# Designing a nanobody against a DUF433 protein

The target is a bacterial DUF433 domain-containing protein, possibly a single domain of it. The site addressed here spans both helices and loops.

Target sequence: MFQPTQYNLIQKTPGVCGGNARIRDTRIPVWTLVSFRQQGVSEQELLENYPGLNQQDLTAAWSYYAQHSAEIDQIIADDN

Starting nanobody (VHH): QVQLQESGGGLVQAGGSLRLSCAASGTFYRIYVMGWYRQAPGKERELVASITRHGNTYYADSVKGRFTISRDNAKNTVYLQMNSLKPEDTAVYYCAVEAYLDPNSPGFDEYWGQGTQVTVSS

Folding the sequences together gives this model.
Amino acid sequence: MFQPTQYNLIQKTPGVCGGNARIRDTRIPVWTLVSFRQQGVSEQELLENYPGLNQQDLTAAWSYYAQHSAEIDQIIADDN
Amino acid sequence: QVQLQESGGGLVQAGGSLRLSCAASGTFYRIYVMGWYRQAPGKERELVASITRHGNTYYADSVKGRFTISRDNAKNTVYLQMNSLKPEDTAVYYCAVEAYLDPNSPGFDEYWGQGTQVTVSS
Repeated sequence: MFQPTQYNLIQKTPGVCGGNARIRDTRIPVWTLVSFRQQGVSEQELLENYPGLNQQDLTAAWSYYAQHSAEIDQIIADDN
Repeated sequence: QVQLQESGGGLVQAGGSLRLSCAASGTFYRIYVMGWYRQAPGKERELVASITRHGNTYYADSVKGRFTISRDNAKNTVYLQMNSLKPEDTAVYYCAVEAYLDPNSPGFDEYWGQGTQVTVSS
């Protein structure tokens, strides 16, 4: 039995979210989640305010950021 | 919330040019991505070009070198300059945007125009 890959939880699609890494098939990019965490928004607040997100989604976003921090940091800086 | 109005479509001979425009209006905090899709009869809608608020662009391979997307953030308007047009570019062209209404939302909502016809005769 094959395990879901990181691709299933984080994907890039041309034209969607500017081609940036996003959660599953949503229009929630990793960079916005990272930006909110840097501003002090808790995981609990994210989950309570955005019921389409779950803990696996957030864990995948943080794992992606840890491996691609320069990419995500640049996107955050550019979209201010 | 966001309304999109396309213009600039029409009939043109092969080798000709057209410039499409799409103006966004309504209530929103920020428009992140603006883009153009097209749908020819009997075909699925396809992304033609997109541009982020900082000018990062994407083009479908079929239009690279012939089409140029640009945007004017002050007017919330996106443009598609279409040069060296071919009969296979004939389609309804749809403006689409990703916008967020609330700066505290992590995600975007997608909005679509009603489309403008481009017909390229051989």

All structures and binding effects described here are inferred by computation rather than observed. Numbering runs sequentially along each chain, without an antibody scheme. Residues belong to the nanobody unless marked as the target's. Each design alters the template, meaning the best design so far, and is compared with it.

## Design 1: p.Ser50Tyr and p.His54Leu

In brief, what do p.Ser50Tyr and p.His54Leu mean for binding?

Prediction: A decline, so the template stays.

In CDR2, His54 lies against target Asp78 and Asp79 and hydrogen-bonds to the former's backbone, which leucine's side chain cannot do. Ser50 only grazes target Gly15, where tyrosine may be too large. The variant cannot be placed reliably, so both explanations are tentative.

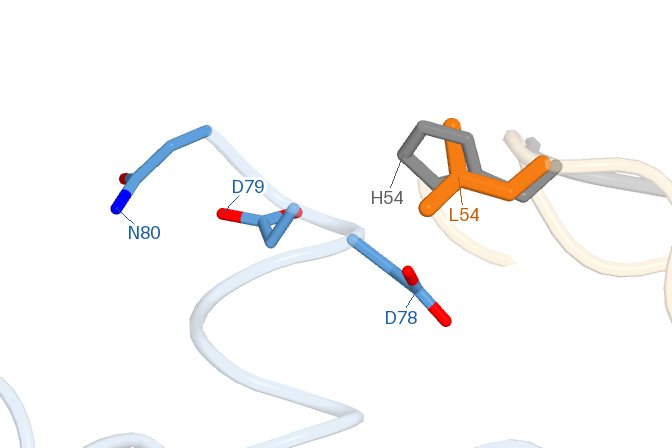
Close-up of p.His54Leu (old side chain gray, new orange) with target Asp78, Asp79 and Asn80 (blue). The close-ups each come from a single predicted structure, whose polar contacts are dashed; a bond that most other predictions lack is treated as absent in the text.

## Design 2: p.Ser50Thr and p.Glu98Phe

How would you characterise the effect of p.Ser50Thr and p.Glu98Phe?

Prediction: Very unfavourable; binding suffers greatly, and neither is kept.

Glu98 in CDR3 forms a salt bridge with target Arg27, touches target Val16 and hydrogen-bonds to the backbone of target Cys17. Phenylalanine can supply neither polar interaction. No dependable complex emerges, and the milder substitution at position 50 may also contribute.

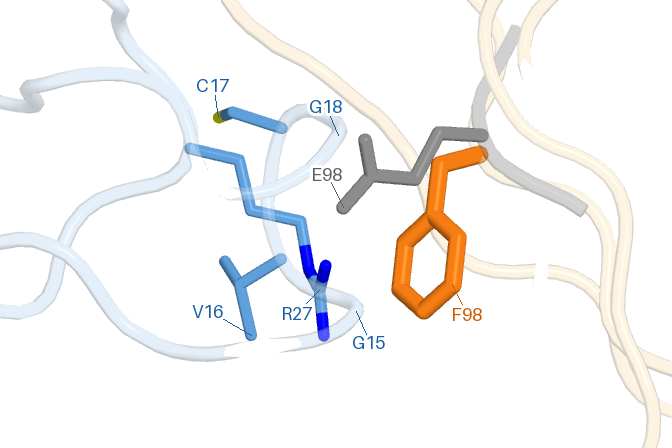
The p.Glu98Phe variant laid onto the template's pose, near target Val16, Cys17 and Arg27.

## Design 3: p.Phe108Leu and p.Glu110Leu

Which way does affinity move with p.Phe108Leu and p.Glu110Leu?

Prediction: Upward. This becomes the template.

In CDR3, Leu108 keeps the contact with target Cys17 and the backbone hydrogen bond to target Arg27, but leaves target Pro29. Leu110 still rests on target Arg27, without the salt bridge. Tyr100 now meets target Trp31 and hydrogen-bonds to target Thr32, while Pro106 loses its bond to that threonine. A smaller residue at 108 may let Tyr100 settle in.

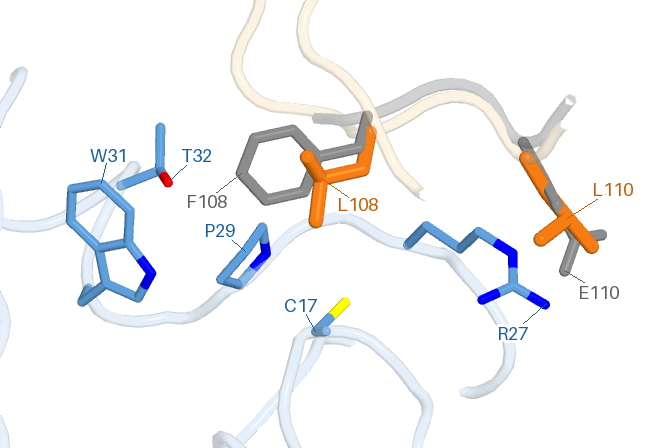
Close-up of p.Phe108Leu and p.Glu110Leu with target Cys17, Arg27, Pro29 and Trp31.

## Design 4: p.Pro103Ile and p.Leu110Gly

Would p.Pro103Ile and p.Leu110Gly disrupt binding?

Prediction: Yes, binding weakens. Both are dropped.

Position 103 merely brushes target Phe36 with either side chain. Gly110 nearly loses touch with target Arg27, although Leu108 now leans on that arginine, and Pro106 leaves target Ile28. Replacing a proline and adding a glycine may also loosen CDR3.

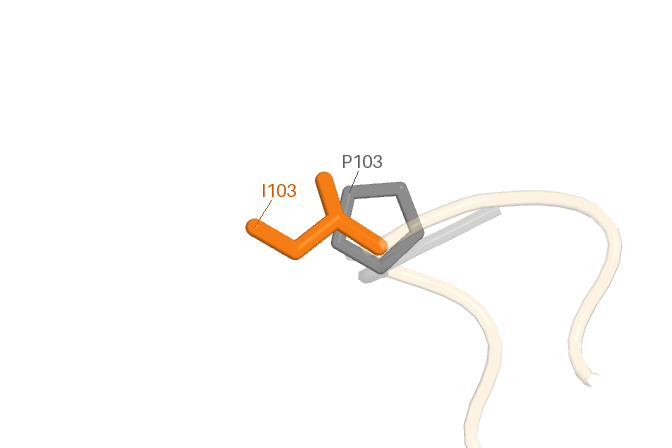
Close-up of p.Pro103Ile, with no target residue near enough to draw.

## Design 5: p.Leu108Phe and p.Leu110Pro

How does complex formation respond to p.Leu108Phe and p.Leu110Pro?

Prediction: It is strongly disfavoured, and the template stands.

Phe108 trades target Cys17 for target Pro29, while Pro110 stays against target Arg27. Pro106 regains its bond to target Thr32, but Tyr100 loses target Trp31 and Thr32, suggesting that the two aromatic side chains compete for room.

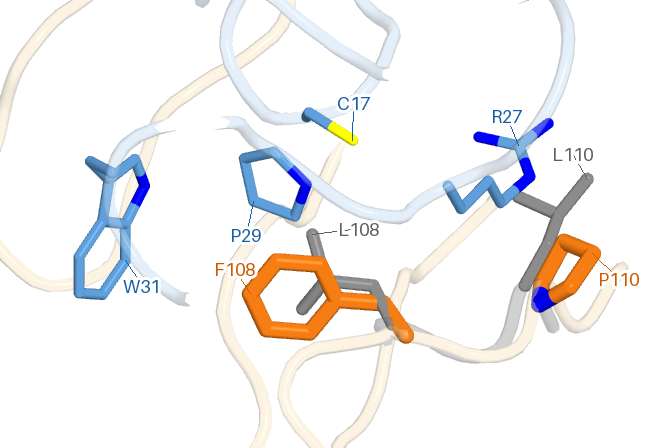
Close-up of p.Leu108Phe and p.Leu110Pro with target Cys17, Arg27, Pro29 and Trp31.

## Design 6: p.Ser105Tyr and p.Leu108Phe

Do p.Ser105Tyr and p.Leu108Phe compromise binding relative to the template?

Prediction: Yes, severely. Neither carries forward.

Tyr105 gains packing and a backbone hydrogen bond with target Tyr50, which serine only skims. However, Tyr100 again loses target Trp31 and Thr32, and framework Leu47 leaves target Pro14. The repetition casts suspicion on Phe108, although it is not tested alone.

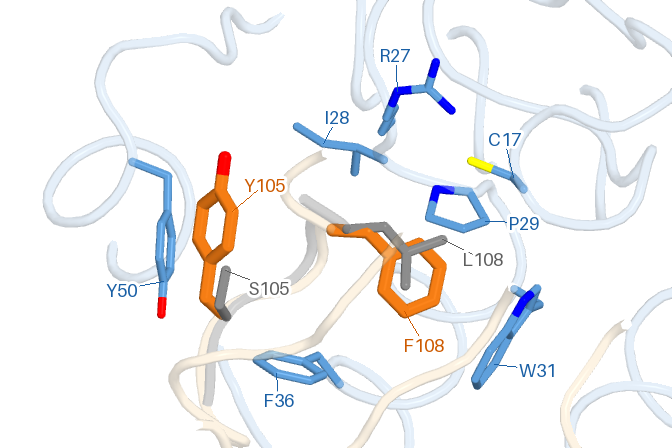
Close-up of p.Ser105Tyr and p.Leu108Phe with target Cys17, Arg27, Pro29 and Tyr50.

## Design 7: p.Tyr58Met and p.Pro106Arg

In brief, what is the binding consequence of p.Tyr58Met and p.Pro106Arg?

Prediction: A steep decline. The template stays.

Pro106 nestles among target Ile28, Phe36 and Tyr50, a hydrophobic patch probably ill suited to a long, charged arginine. Methionine also removes the CDR2 ring that rests on target Pro14. The variant's position on the target is uncertain.

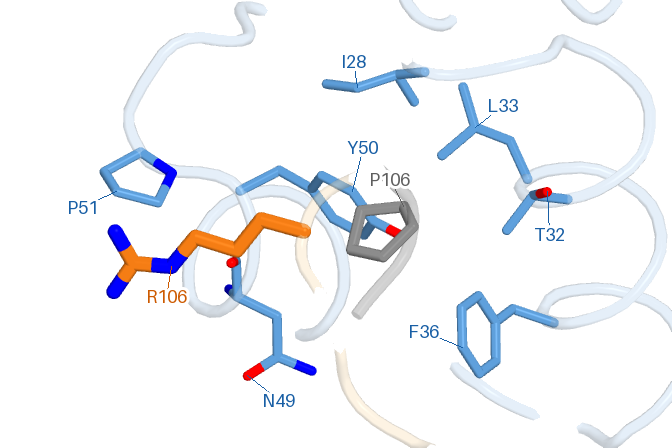
Close-up of p.Pro106Arg with target Ile28, Leu33, Phe36 and Tyr50.

## Design 8: p.Tyr32Leu and p.Tyr58Arg

What kind of effect do p.Tyr32Leu and p.Tyr58Arg have on binding?

Prediction: A highly unfavourable one. Both are discarded.

Tyr32 in CDR1 lies against target Trp31 and hydrogen-bonds to target Asn20, while Tyr58 covers target Pro14. No trustworthy pose results, but losing both rings and the hydroxyl at 32 plausibly removes useful support.

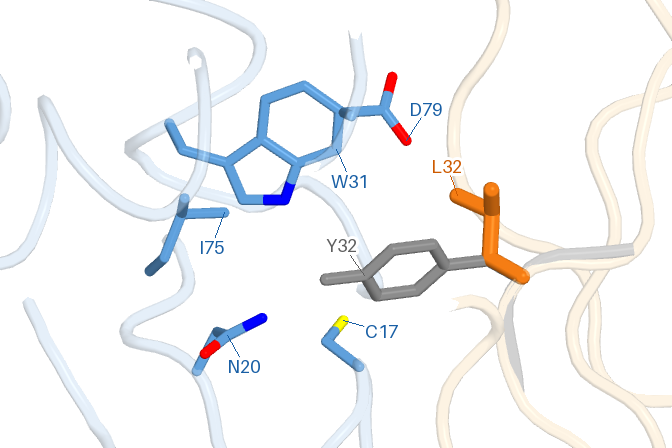
The p.Tyr32Leu variant laid onto the template's pose, near target Cys17, Asn20 and Trp31.

## Design 9: p.Gly107Pro and p.Leu110Val

In which direction do p.Gly107Pro and p.Leu110Val move affinity?

Prediction: Sharply downward, leaving the template unchanged.

Gly107 hardly meets target Arg27 and Ile28, but may permit a backbone shape that proline forbids. Valine has less reach than Leu110 toward target Arg27. Without a reliable model of the complex, these remain inferences.

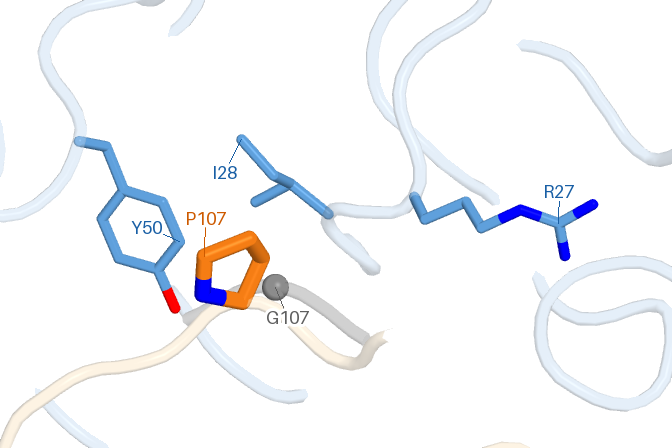
Close-up of p.Gly107Pro with target Arg27, Ile28 and Tyr50.

## Design 10: p.Val33Thr and p.Pro106Val

Would p.Val33Thr and p.Pro106Val disrupt binding?

Prediction: No, they enhance it. Both join the template.

In CDR1, Val33 touches target Cys17; the similarly sized but polar Thr33 instead meets target Gly18 and hydrogen-bonds to its backbone. Val106 retains target Ile28, Phe36 and Tyr50 and adds target Leu33, apparently filling the patch better. Either gain could outweigh the packing that Glu98 loses on target Arg27.

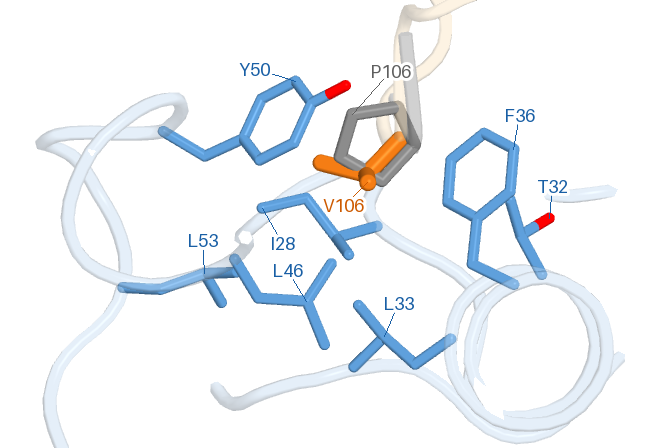
Close-up of p.Pro106Val with target Ile28, Leu33, Phe36 and Tyr50.

## Design 11: p.Val106Phe and p.Leu110Phe

What happens to complex formation with p.Val106Phe and p.Leu110Phe?

Prediction: It is heavily disfavoured. Neither is retained.

Phe106 keeps target Phe36 but exchanges target Ile28, Leu33 and Tyr50 for target Leu46 and Asn49, as though too bulky for valine's seat. Phe110 still contacts target Arg27. Elsewhere, Tyr32 leaves target Trp31 and Asn104 loses its backbone bond to target Tyr50.

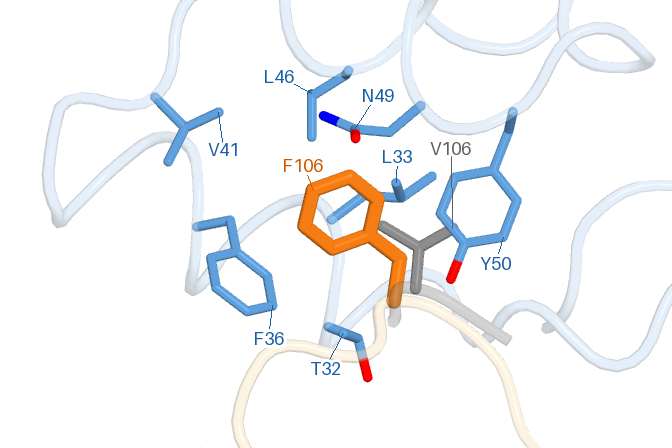
Close-up of p.Val106Phe with target Phe36, Leu46, Asn49 and Tyr50.

## Design 12: p.Thr52Asn and p.Tyr100Gly

Compared with the template, do p.Thr52Asn and p.Tyr100Gly compromise binding?

Prediction: Yes, greatly. The template stands.

Thr52 in CDR2 touches target Gly18, and Tyr100 engages target Trp31 and Thr32. Neither replacement holds a lasting contact, and Tyr32 also loses target Cys17 and Asn20. The cost probably reflects losses across all three CDRs.

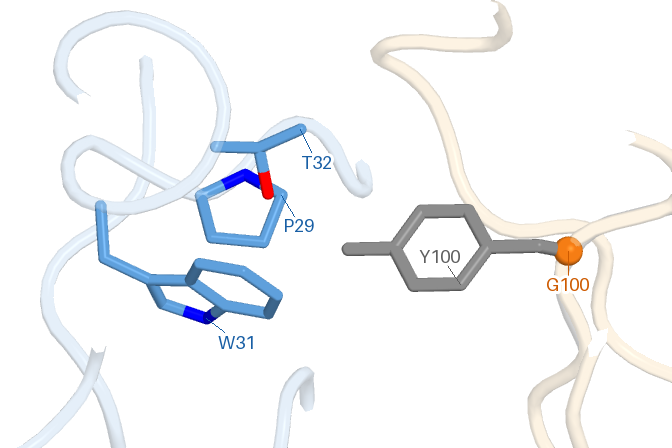
Close-up of p.Tyr100Gly with target Pro29, Trp31 and Thr32.

## Design 13: p.Gly107Gln and p.Leu108Ile

In brief, what follows for binding from p.Gly107Gln and p.Leu108Ile?

Prediction: A large decline. Both are dropped.

Gln107 gains packing against target Ile28. Ile108 keeps the backbone bond to target Arg27 and leans on it, but both Ile108 and Tyr32 lose target Cys17. With Val106 also gaining contacts, the balance does not explain so large a drop; strain from replacing glycine is one possibility.

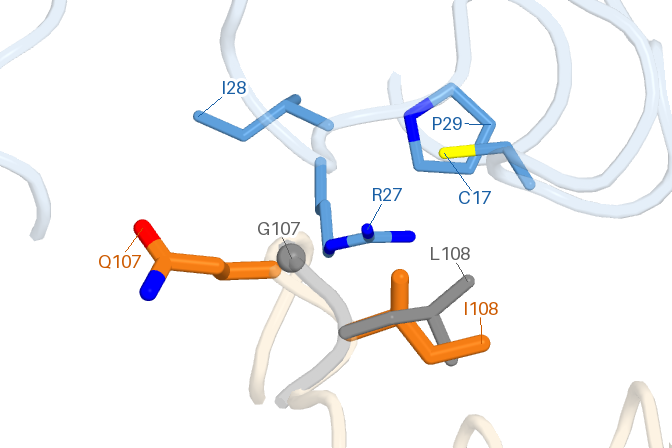
Close-up of p.Gly107Gln and p.Leu108Ile with target Cys17, Arg27, Ile28 and Pro29.

## Design 14: p.Tyr100Trp and p.Asp102Ser

How would you characterise the effect of p.Tyr100Trp and p.Asp102Ser?

Prediction: Favourable; binding improves, giving a new template.

Trp100 stays on target Trp31 without tyrosine's hydrogen bond to target Thr32, and Glu98 regains packing on target Arg27. Position 102 has no stable contact before or after. The broader ring may help, as may removing a negative charge, but the contacts do not settle which.

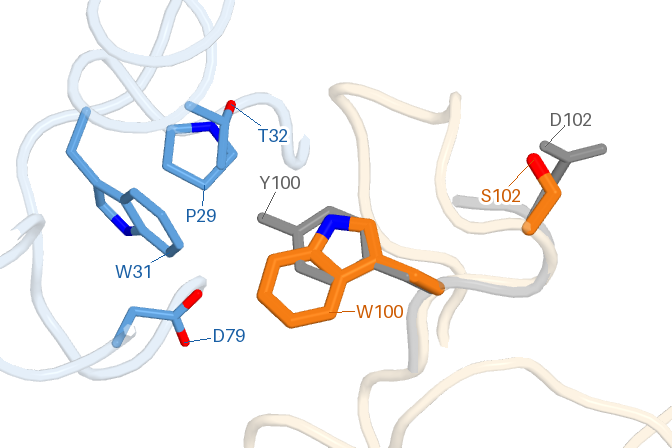
Close-up of p.Tyr100Trp and p.Asp102Ser with target Pro29, Trp31, Thr32 and Asp79.

## Design 15: p.Asn56Ser and p.Asn104Tyr

Which way does affinity move with p.Asn56Ser and p.Asn104Tyr?

Prediction: It stays roughly put, and the template is retained.

Neither side chain at CDR2 position 56 engages the target steadily. Position 104 bonds to target Tyr50 through its backbone, which tyrosine preserves. A new hydrogen bond from Arg53 to the backbone of target Asp79 brings no evident net benefit.

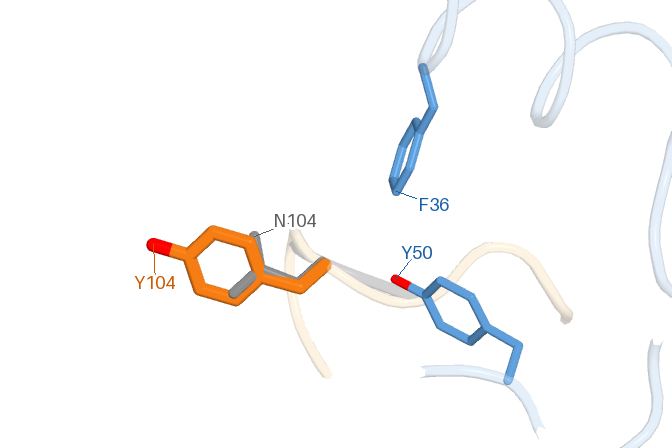
Close-up of p.Asn104Tyr with target Phe36 and Tyr50.

## Design 16: p.Tyr32Pro and p.Leu110Val

Would p.Tyr32Pro and p.Leu110Val disrupt binding?

Prediction: Yes, badly. Neither is kept.

Proline is unlikely to reproduce Tyr32's packing on target Cys17 and Trp31, and lacks the hydroxyl to reach target Asn20. Valine again shortens the side chain facing target Arg27. The complex cannot be modelled with confidence, so the actual losses are unknown.

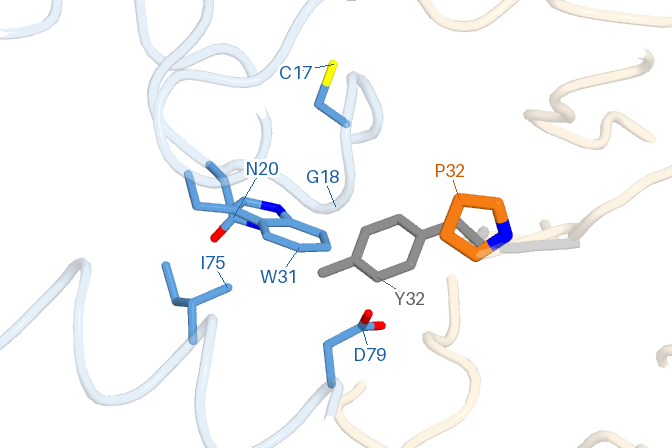
The p.Tyr32Pro variant laid onto the template's pose, near target Cys17, Asn20 and Trp31.

## Design 17: p.Ser105Lys and p.Leu110Ser

How does complex formation fare with p.Ser105Lys and p.Leu110Ser?

Prediction: It is strongly disfavoured. The template stays.

Lys105, like serine, only skims the target, and Ser110 still touches target Arg27. Asn104 loses its bond to target Tyr50, while Glu98 gains one to target Gly18. These shifts explain little, though serine's smaller nonpolar surface at 110 may matter.

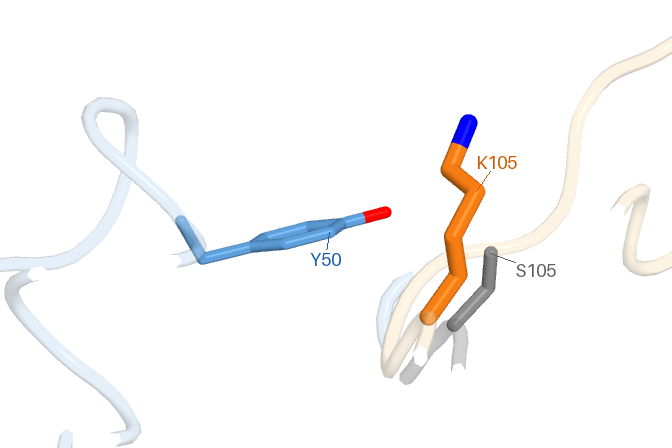
Close-up of p.Ser105Lys with target Tyr50.

## Design 18: p.Trp100Phe and p.Asn104Tyr

Do p.Trp100Phe and p.Asn104Tyr compromise binding relative to the template?

Prediction: No, they improve it. This becomes the template.

Phe100 covers target Thr32 as well as target Trp31, and Tyr104 keeps the backbone bond to target Tyr50. Thr52 gains contact with target Gly18, while His54 loses a hydrogen bond to target Asp79. Because design 15 also carries Tyr104 and changes little, a better fit of Phe100 is plausible, though unproven.

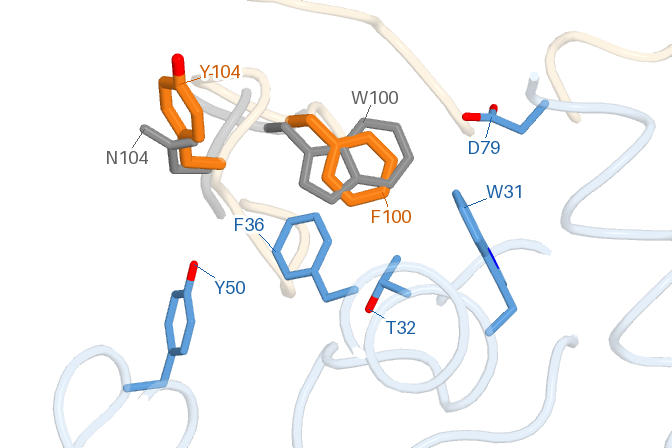
Close-up of p.Trp100Phe and p.Asn104Tyr with target Trp31, Thr32, Phe36 and Tyr50.

## Design 19: p.Tyr32Trp and p.Arg53Ser

In brief, what do p.Tyr32Trp and p.Arg53Ser mean for binding?

Prediction: A decline. Neither is adopted.

Trp32 keeps target Trp31 and reaches target Asp79, but gives up target Cys17 and the hydrogen bond to target Asn20. Ser53 forfeits arginine's salt bridge with target Asp79. Either lost polar interaction could contribute.

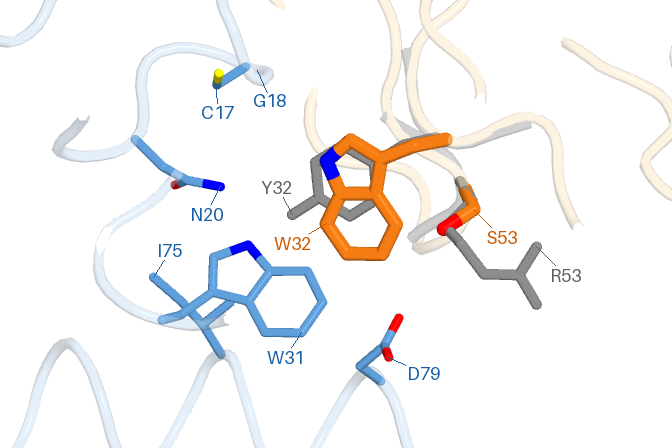
Close-up of p.Tyr32Trp and p.Arg53Ser with target Cys17, Asn20, Trp31 and Asp79.

## The resulting nanobody

Design 18 is the best overall, with a confidently modelled interface and far better predicted binding than the start. It carries p.Val33Thr, p.Tyr100Phe, p.Asp102Ser, p.Asn104Tyr, p.Pro106Val, p.Phe108Leu and p.Glu110Leu.

Final sequence: QVQLQESGGGLVQAGGSLRLSCAASGTFYRIYTMGWYRQAPGKERELVASITRHGNTYYADSVKGRFTISRDNAKNTVYLQMNSLKPEDTAVYYCAVEAFLSPYSVGLDLYWGQGTQVTVSS

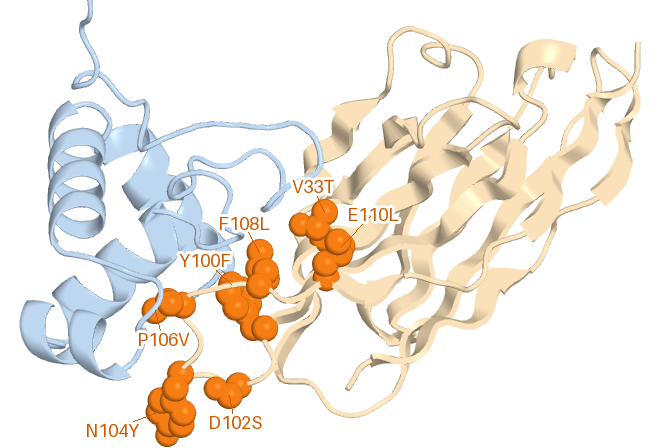
The whole final complex, with the target pale blue, the nanobody pale orange and side chains that differ from the start as orange spheres.

## What this target wants from a binder

Because the substitutions come in pairs, preferences at single positions are inferences. In CDR3, the predictions favour well-fitted hydrophobic side chains: valine at 106 among target Ile28, Leu33, Phe36 and Tyr50; phenylalanine at 100 against target Trp31 and Thr32; and leucines at 108 and 110 beside target Cys17 and Arg27.

Around these, they favour specific polar partners: Glu98 for target Arg27 and the backbone of target Cys17, Tyr32 for target Asn20, and Thr33 for the backbone of target Gly18. Arg30, Arg53 and His54 meet the target's acidic Asp78 and Asp79 stretch, while Leu47 and Tyr58 cover target Pro14.

The predictions argue against a bulky or charged residue at 106, phenylalanine or isoleucine at 108, a shorter side chain at 110, removing the ring at 100, and replacing Tyr32, Glu98 or Gly107.